Mutations in a nanobody against a nuclear transport factor 2 family protein

A helix-borne glutamate stood out on the target, a nuclear transport factor 2 family protein from Gammaproteobacteria, as a negative charge beside a patch rich in phenylalanine. All effects described here were computed from the interfaces of predicted structures, and neither structures nor outcomes were measured.

Target sequence: MSTEASCKLDIMEVMSRYALASDNKNYDLLRSLFSDDATISMQFDSDFLGGQGVHFDDPASFIAFVKETATVYRASQHLLGNPLIDVDGEVASIRVNLIGTAFYQDTSTPDTTLYGFYEVALAKMPGSWKIQKLTFTSIGSK

Starting nanobody sequence: QVQLVESGGGLVQAEGSLRLSCLVSGDIQYFISKGWYRQAPGKQREFVARIIWIDGKYYADSVRGRFTISKDNSKKTLYLQMGSLQPEDTAVYYCRLSGSREYWGQGTQVTVSS

Residues were numbered sequentially along each chain, without an antibody numbering scheme. In the starting model, that glutamate, E68, formed salt bridges with binder R50 and R96 and a hydrogen bond with binder S33. Binder I32, W53 and I54 lay against a nonpolar patch that included target F44, F48 and F65. Each variant was built on, and compared with, the best design so far, termed the incumbent.

1. The R50D/G99V form was predicted to perform far worse against the target than the incumbent. No reliable pose emerged. In CDR2, R50 had paired with target E68 and hydrogen-bonded to target T71, and aspartate would set like charges together. The valine replaced a CDR3 glycine that only grazed target V54 and F56, and may also have contributed.

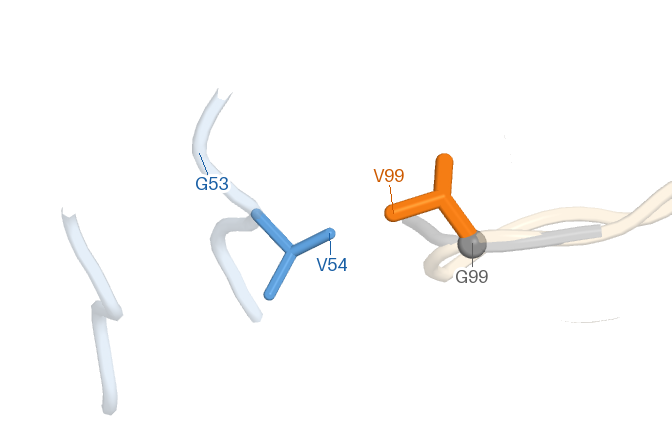
G99V laid onto the earlier pose near target G53 and V54, with the old side chain gray, the new one orange and target residues blue. The close-ups each come from a single predicted structure, whose polar contacts are dashed; the description keeps to bonds found in a majority of the models.

2. W53F/G56A appeared strongly unfavorable to predicted binding. The complex could not be modelled with confidence. In CDR2, W53 had rested against target F44, F48, L49, F65 and T69 and hydrogen-bonded to Y73, while binder G56 skimmed target V72 and Y104. Phenylalanine lacks the indole NH and alanine restricts the backbone, so either could have been responsible.

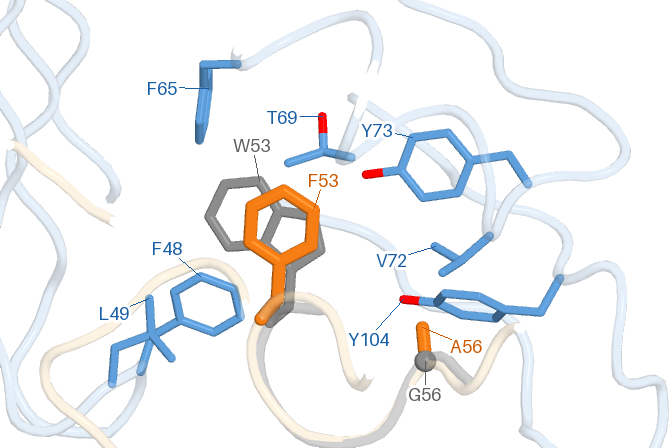
W53F/G56A laid onto the earlier pose, with target F48, F65, V72, Y73 and Y104.

3. Predicted binding improved after F31L/I54T, and this variant became the incumbent. In CDR2, I54 had touched target F48, whereas T54 hydrogen-bonded to target Y104 and contacted T112, suggesting a use for a small polar side chain. Position 31 in CDR1 made no stable contact with either residue. Binder I52 gained target Y73 and binder K57 gained target D106, although W53 lost its hydrogen bond.

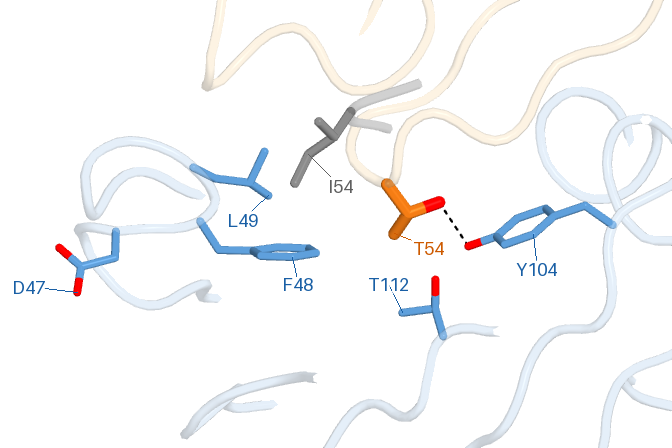
I54T with target F48, Y104 and T112.

4. The G56A/K57F variant was predicted to bind far less strongly than the incumbent. Its placement was uncertain. In CDR2, K57 had lain against target D106 and hydrogen-bonded to T109, a polar setting that seemed ill suited to phenylalanine. Its effect could not be separated from that of the neighboring alanine.

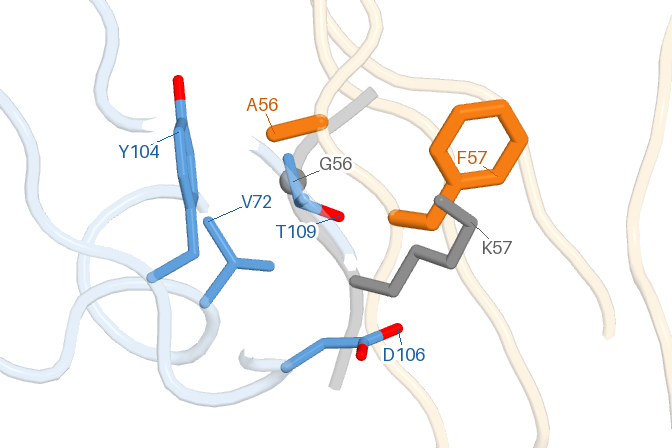
G56A/K57F with target V72, Y104, D106 and T109.

5. The R50P/S100R form performed far worse than the incumbent in the prediction. It gave no dependable complex. Proline could supply neither the salt bridge from binder R50 to target E68 nor the hydrogen bond to T71. In CDR3, the much longer arginine replaced a serine that had hydrogen-bonded to the backbone of target H55.

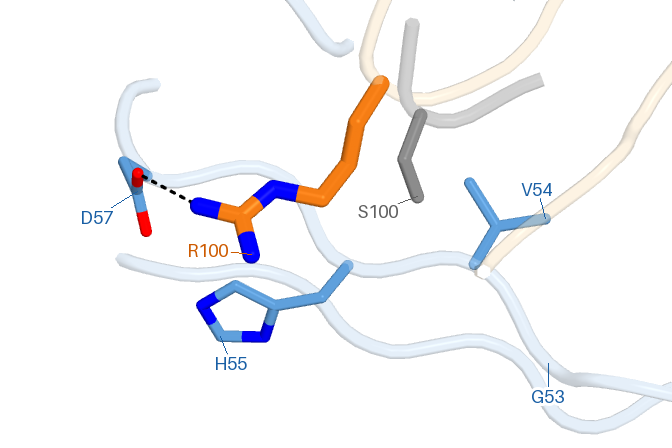
S100R with target G53, V54, H55 and D57.

6. T54I, placed in the incumbent, proved highly unfavorable to modelled binding. No trustworthy pose was found. Isoleucine lacks the hydroxyl with which threonine could bond to target Y104, so this reversion supported a role for T54 in variant 3. The contacts did not explain why I54 had been tolerated alongside binder F31 at the start but not alongside L31.

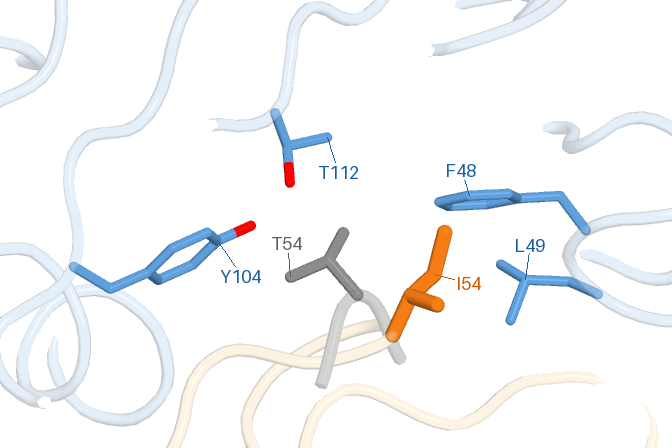
T54I laid onto the earlier pose, with target F48, Y104 and T112.

7. Computed binding deteriorated sharply after R50S/I52L. The binder could not be placed reliably. Serine lacked the charge and reach of R50 toward target E68. Leucine preserved the nonpolar character of CDR2 residue I52 but changed its shape against target T69, V72 and Y73. Loss of the arginine was a plausible cause, though it was never tested alone.

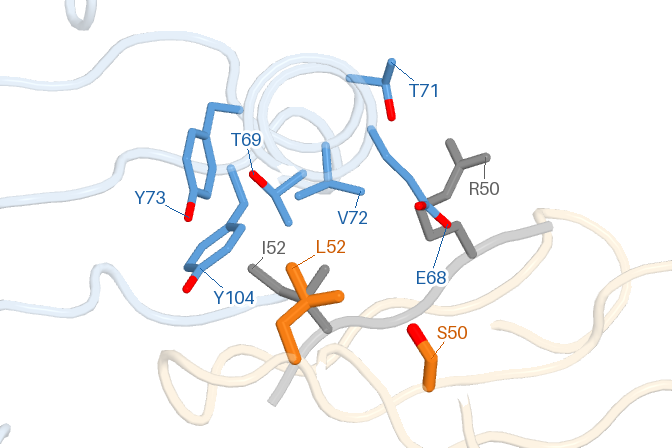
R50S/I52L with target E68, T69, T71, V72 and Y73.

8. The Y58L variant was expected to bind about as strongly as the incumbent, and was not carried forward. In CDR2, Y58 had contacted target T71, V72 and Q105, and leucine kept all but Q105. Nonpolar coverage of T71 and V72 therefore seemed sufficient, without a ring or hydroxyl.

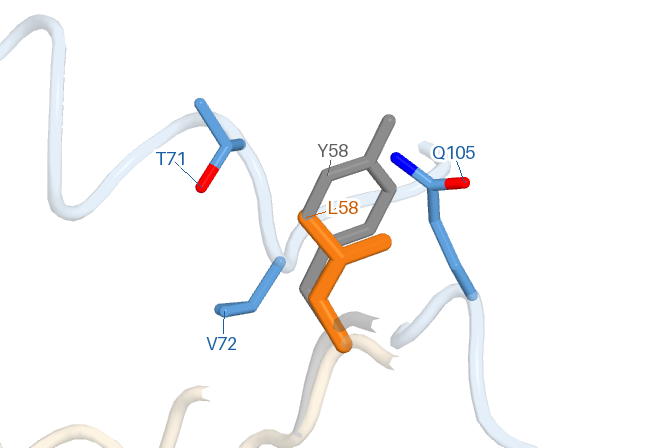
Y58L with target T71, V72 and Q105.

9. The I32G/K34R form was predicted to outperform the incumbent, and replaced it. In CDR1, I32 had contacted target F44, L49, V54 and F65, whereas glycine only brushed F65. Binder K34 had lacked a stable contact, and arginine just reached target F48. Binder W53 regained target T69. These contacts did not readily explain the gain, though glycine may have let the loop settle differently.

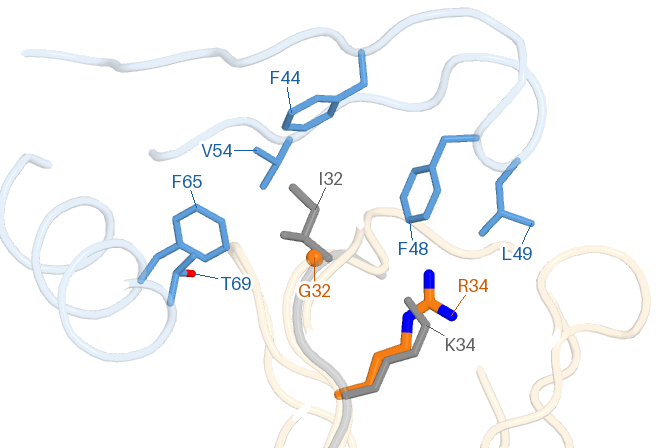
I32G/K34R with target F44, F48, L49, V54 and F65.

10. G56H/S100K seemed severely detrimental to predicted binding. No credible pose resulted. Histidine added a ring where binder G56 had passed close to target V72, Y104 and T109. Lysine replaced binder S100, which had bonded to the backbone of target H55 and touched F56. Either enlargement may have crowded the interface.

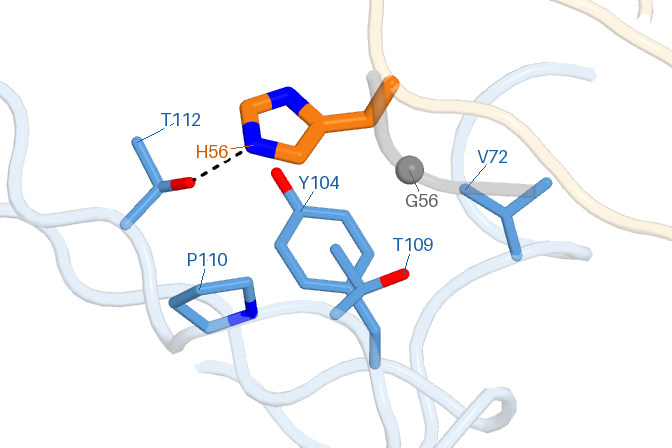
G56H with target V72, Y104, T109 and T112.

11. Modelled binding fell steeply after K57S/Y58N. Binder S57 lost the hydrogen bond to target T109 and only grazed V72 and D106. Binder N58 still touched target V72 and hydrogen-bonded to the T71 backbone. Elsewhere, the backbone of binder D55 lost its bond to target T109, and binder W53 exchanged target F65 and T69 for L114. The shorter side chains may have loosened CDR2.

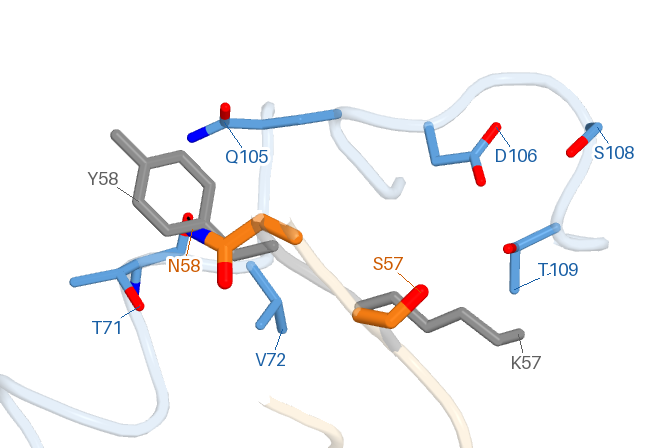
K57S/Y58N with target T71, V72, D106 and T109.

12. The G56A variant was computed to bind much less strongly than the incumbent. An added methyl group alone abolished a reliable pose, although the glycine had made only slight contact with target V72, Y104 and T109. CDR2 probably needed either the clearance or the backbone angles that glycine allows. This could also have accounted for variants 2, 4 and 10.

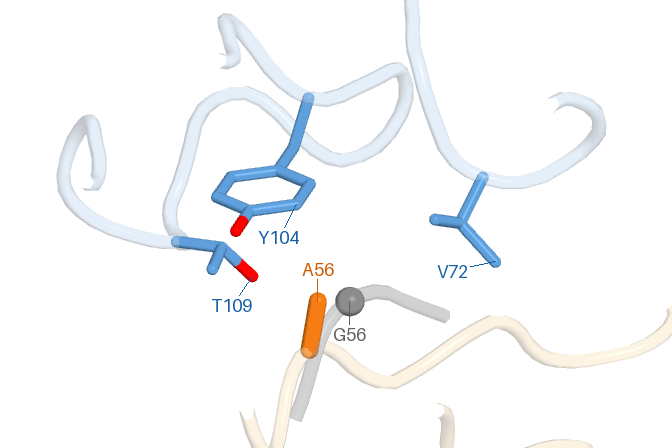
G56A with target V72, Y104 and T109.

13. The Y58P/R96G form fared far worse than the incumbent in the model. Its pose was unresolved. Glycine removed the salt bridge from CDR3 residue R96 to target E68. Proline, unlike the tolerated leucine, may have distorted the binder backbone beside target T71 and V72. Neither effect was isolated.

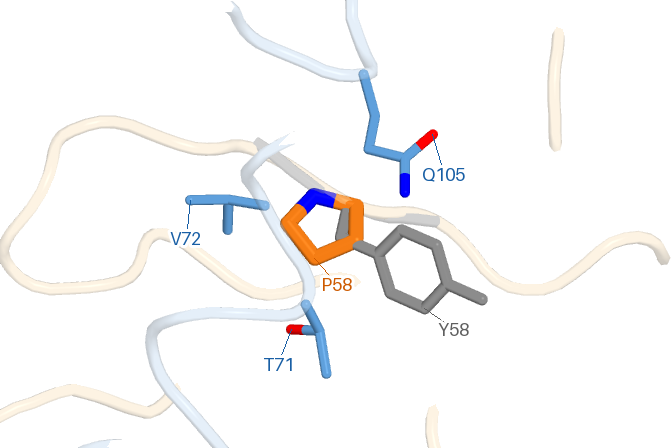
Y58P laid onto the earlier pose, with target T71, V72 and Q105.

14. L31R/K57V appeared very unfavorable to computed binding. Binder L31 had by then settled against target F48 and L49. Arginine instead contacted target F44, D47, G51 and Q52 and hydrogen-bonded to the backbones of G51 and G53. Binder V57 still touched target D106, but both it and binder D55 lacked the earlier bonds to target T109. The new polar contacts apparently did not offset the losses.

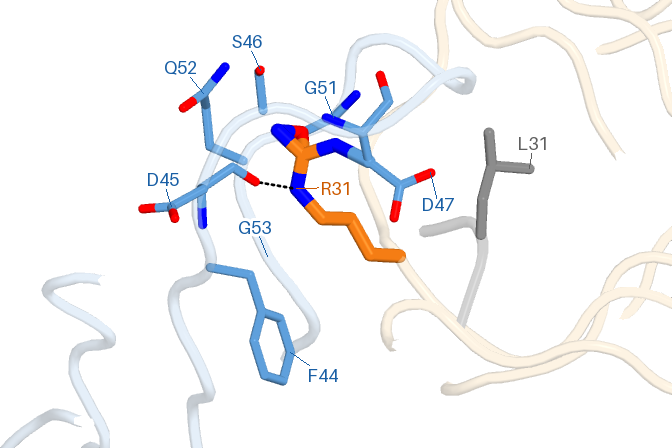
L31R with target F44, D47, G51, Q52 and G53.

15. Predicted binding improved after R34L/S98F, which gave the next incumbent. Binder L34 lay firmly against target F48, which arginine had only brushed. In CDR3, F98 traded the serine's hydrogen bond to target E68 for packing against A64 and E68, and binder Y59 gained target D106. Both mutations plausibly buried more nonpolar surface, but their shares were unknown.

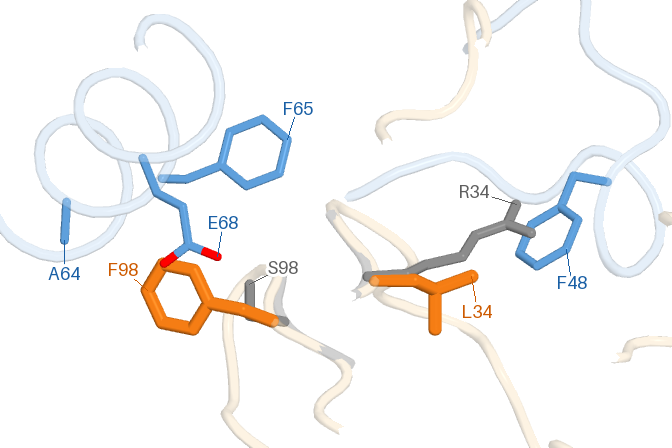
R34L/S98F with target F48, A64, F65 and E68.

16. The I52S/R96Y variant was predicted to bind far more weakly than the incumbent. Binder I52 had fitted against target T69, V72 and Y73, whereas serine merely skimmed F48 and V72. Binder Y96 grazed target E68 without the salt bridge, and binder D55 lost its bond to target T109. Lost packing and lost charge pairing were both likely contributors.

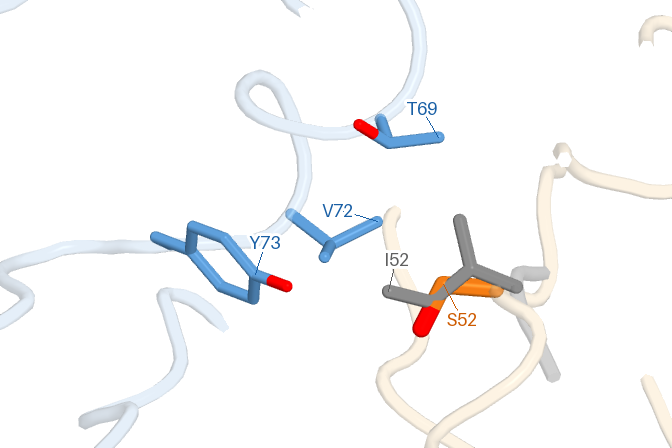
I52S with target T69, V72 and Y73.

17. The Y59R form was predicted to perform better than the incumbent, and succeeded it. In CDR2, Y59 had rested against target D106, which arginine only grazed, so no salt bridge explained the gain. Elsewhere, binder Q29 formed a backbone hydrogen bond with target Q52. Framework K71 and N73 engaged target L49 as framework K76 left it. The benefit may have come from this repositioning or from longer-range charge attraction.

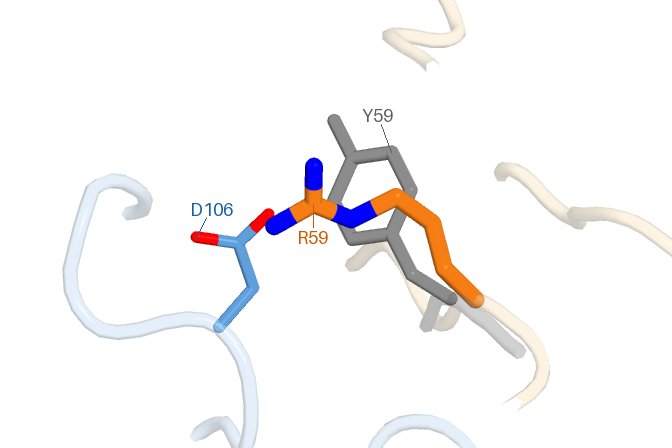
Y59R with target D106.

18. W53F, placed in the incumbent, was unfavorable to predicted binding, and was not retained. Like tryptophan, phenylalanine contacted target F44 and F48, but it reached F65 and T69 in place of L114. Binder I28 gained target G50, while binder G99 lost its backbone hydrogen bond with target H55. The larger indole probably filled the site better.

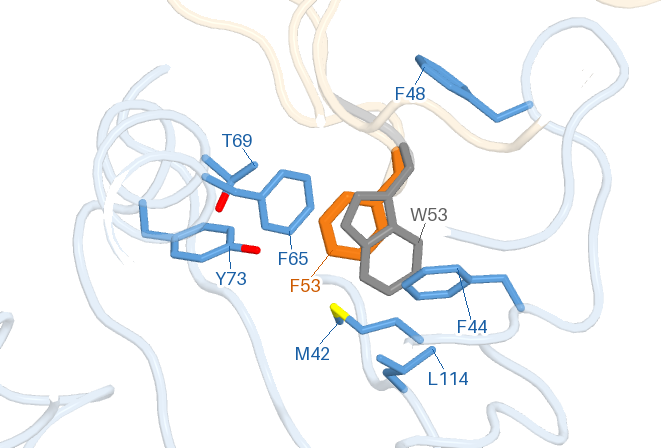
W53F with target F44, F48, F65, T69 and L114.

The best design overall was variant 17, which differed from the start by F31L/I32G/K34L/I54T/Y59R/S98F. It was predicted to bind far better than the starting nanobody, with a confidently modelled interface.

Final sequence: QVQLVESGGGLVQAEGSLRLSCLVSGDIQYLGSLGWYRQAPGKQREFVARIIWTDGKYRADSVRGRFTISKDNSKKTLYLQMGSLQPEDTAVYYCRLFGSREYWGQGTQVTVSS

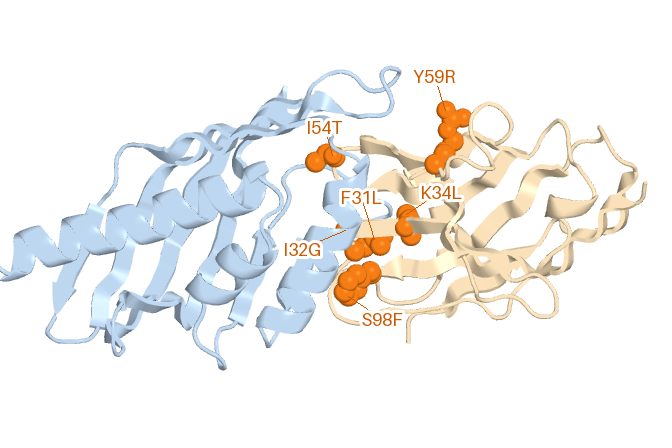
The final complex, with the target pale blue, the binder pale orange and side chains that differ from the start as orange spheres.

Overall, the predictions favored a binder that paired with target E68 while covering the nonpolar surface beside it. Binder R50 and R96 supplied the positive charge, although each was replaced only alongside another mutation. Binder W53, L31 and L34 gathered around target F48, F98 covered target F56, A64 and F65, and I52 fitted against target T69, V72 and Y73. Binder position 58 accepted tyrosine or leucine against target T71 and V72.

At the margins, the predictions favored a small hydroxyl side chain at binder position 54 for target Y104, glycine at 56, and lysine at 57 and arginine at 59 near target D106. They also favored keeping the hydrogen bonds from CDR1 and CDR3 to the backbone of target Q52, G53 and H55, and from binder D55 to target T109. The clearest changes to avoid were a side chain at binder position 56, isoleucine at 54 alongside L31 and a smaller ring at 53. Paired mutations also argued, less directly, against replacing R50, R96, I52 or K57, or enlarging S100.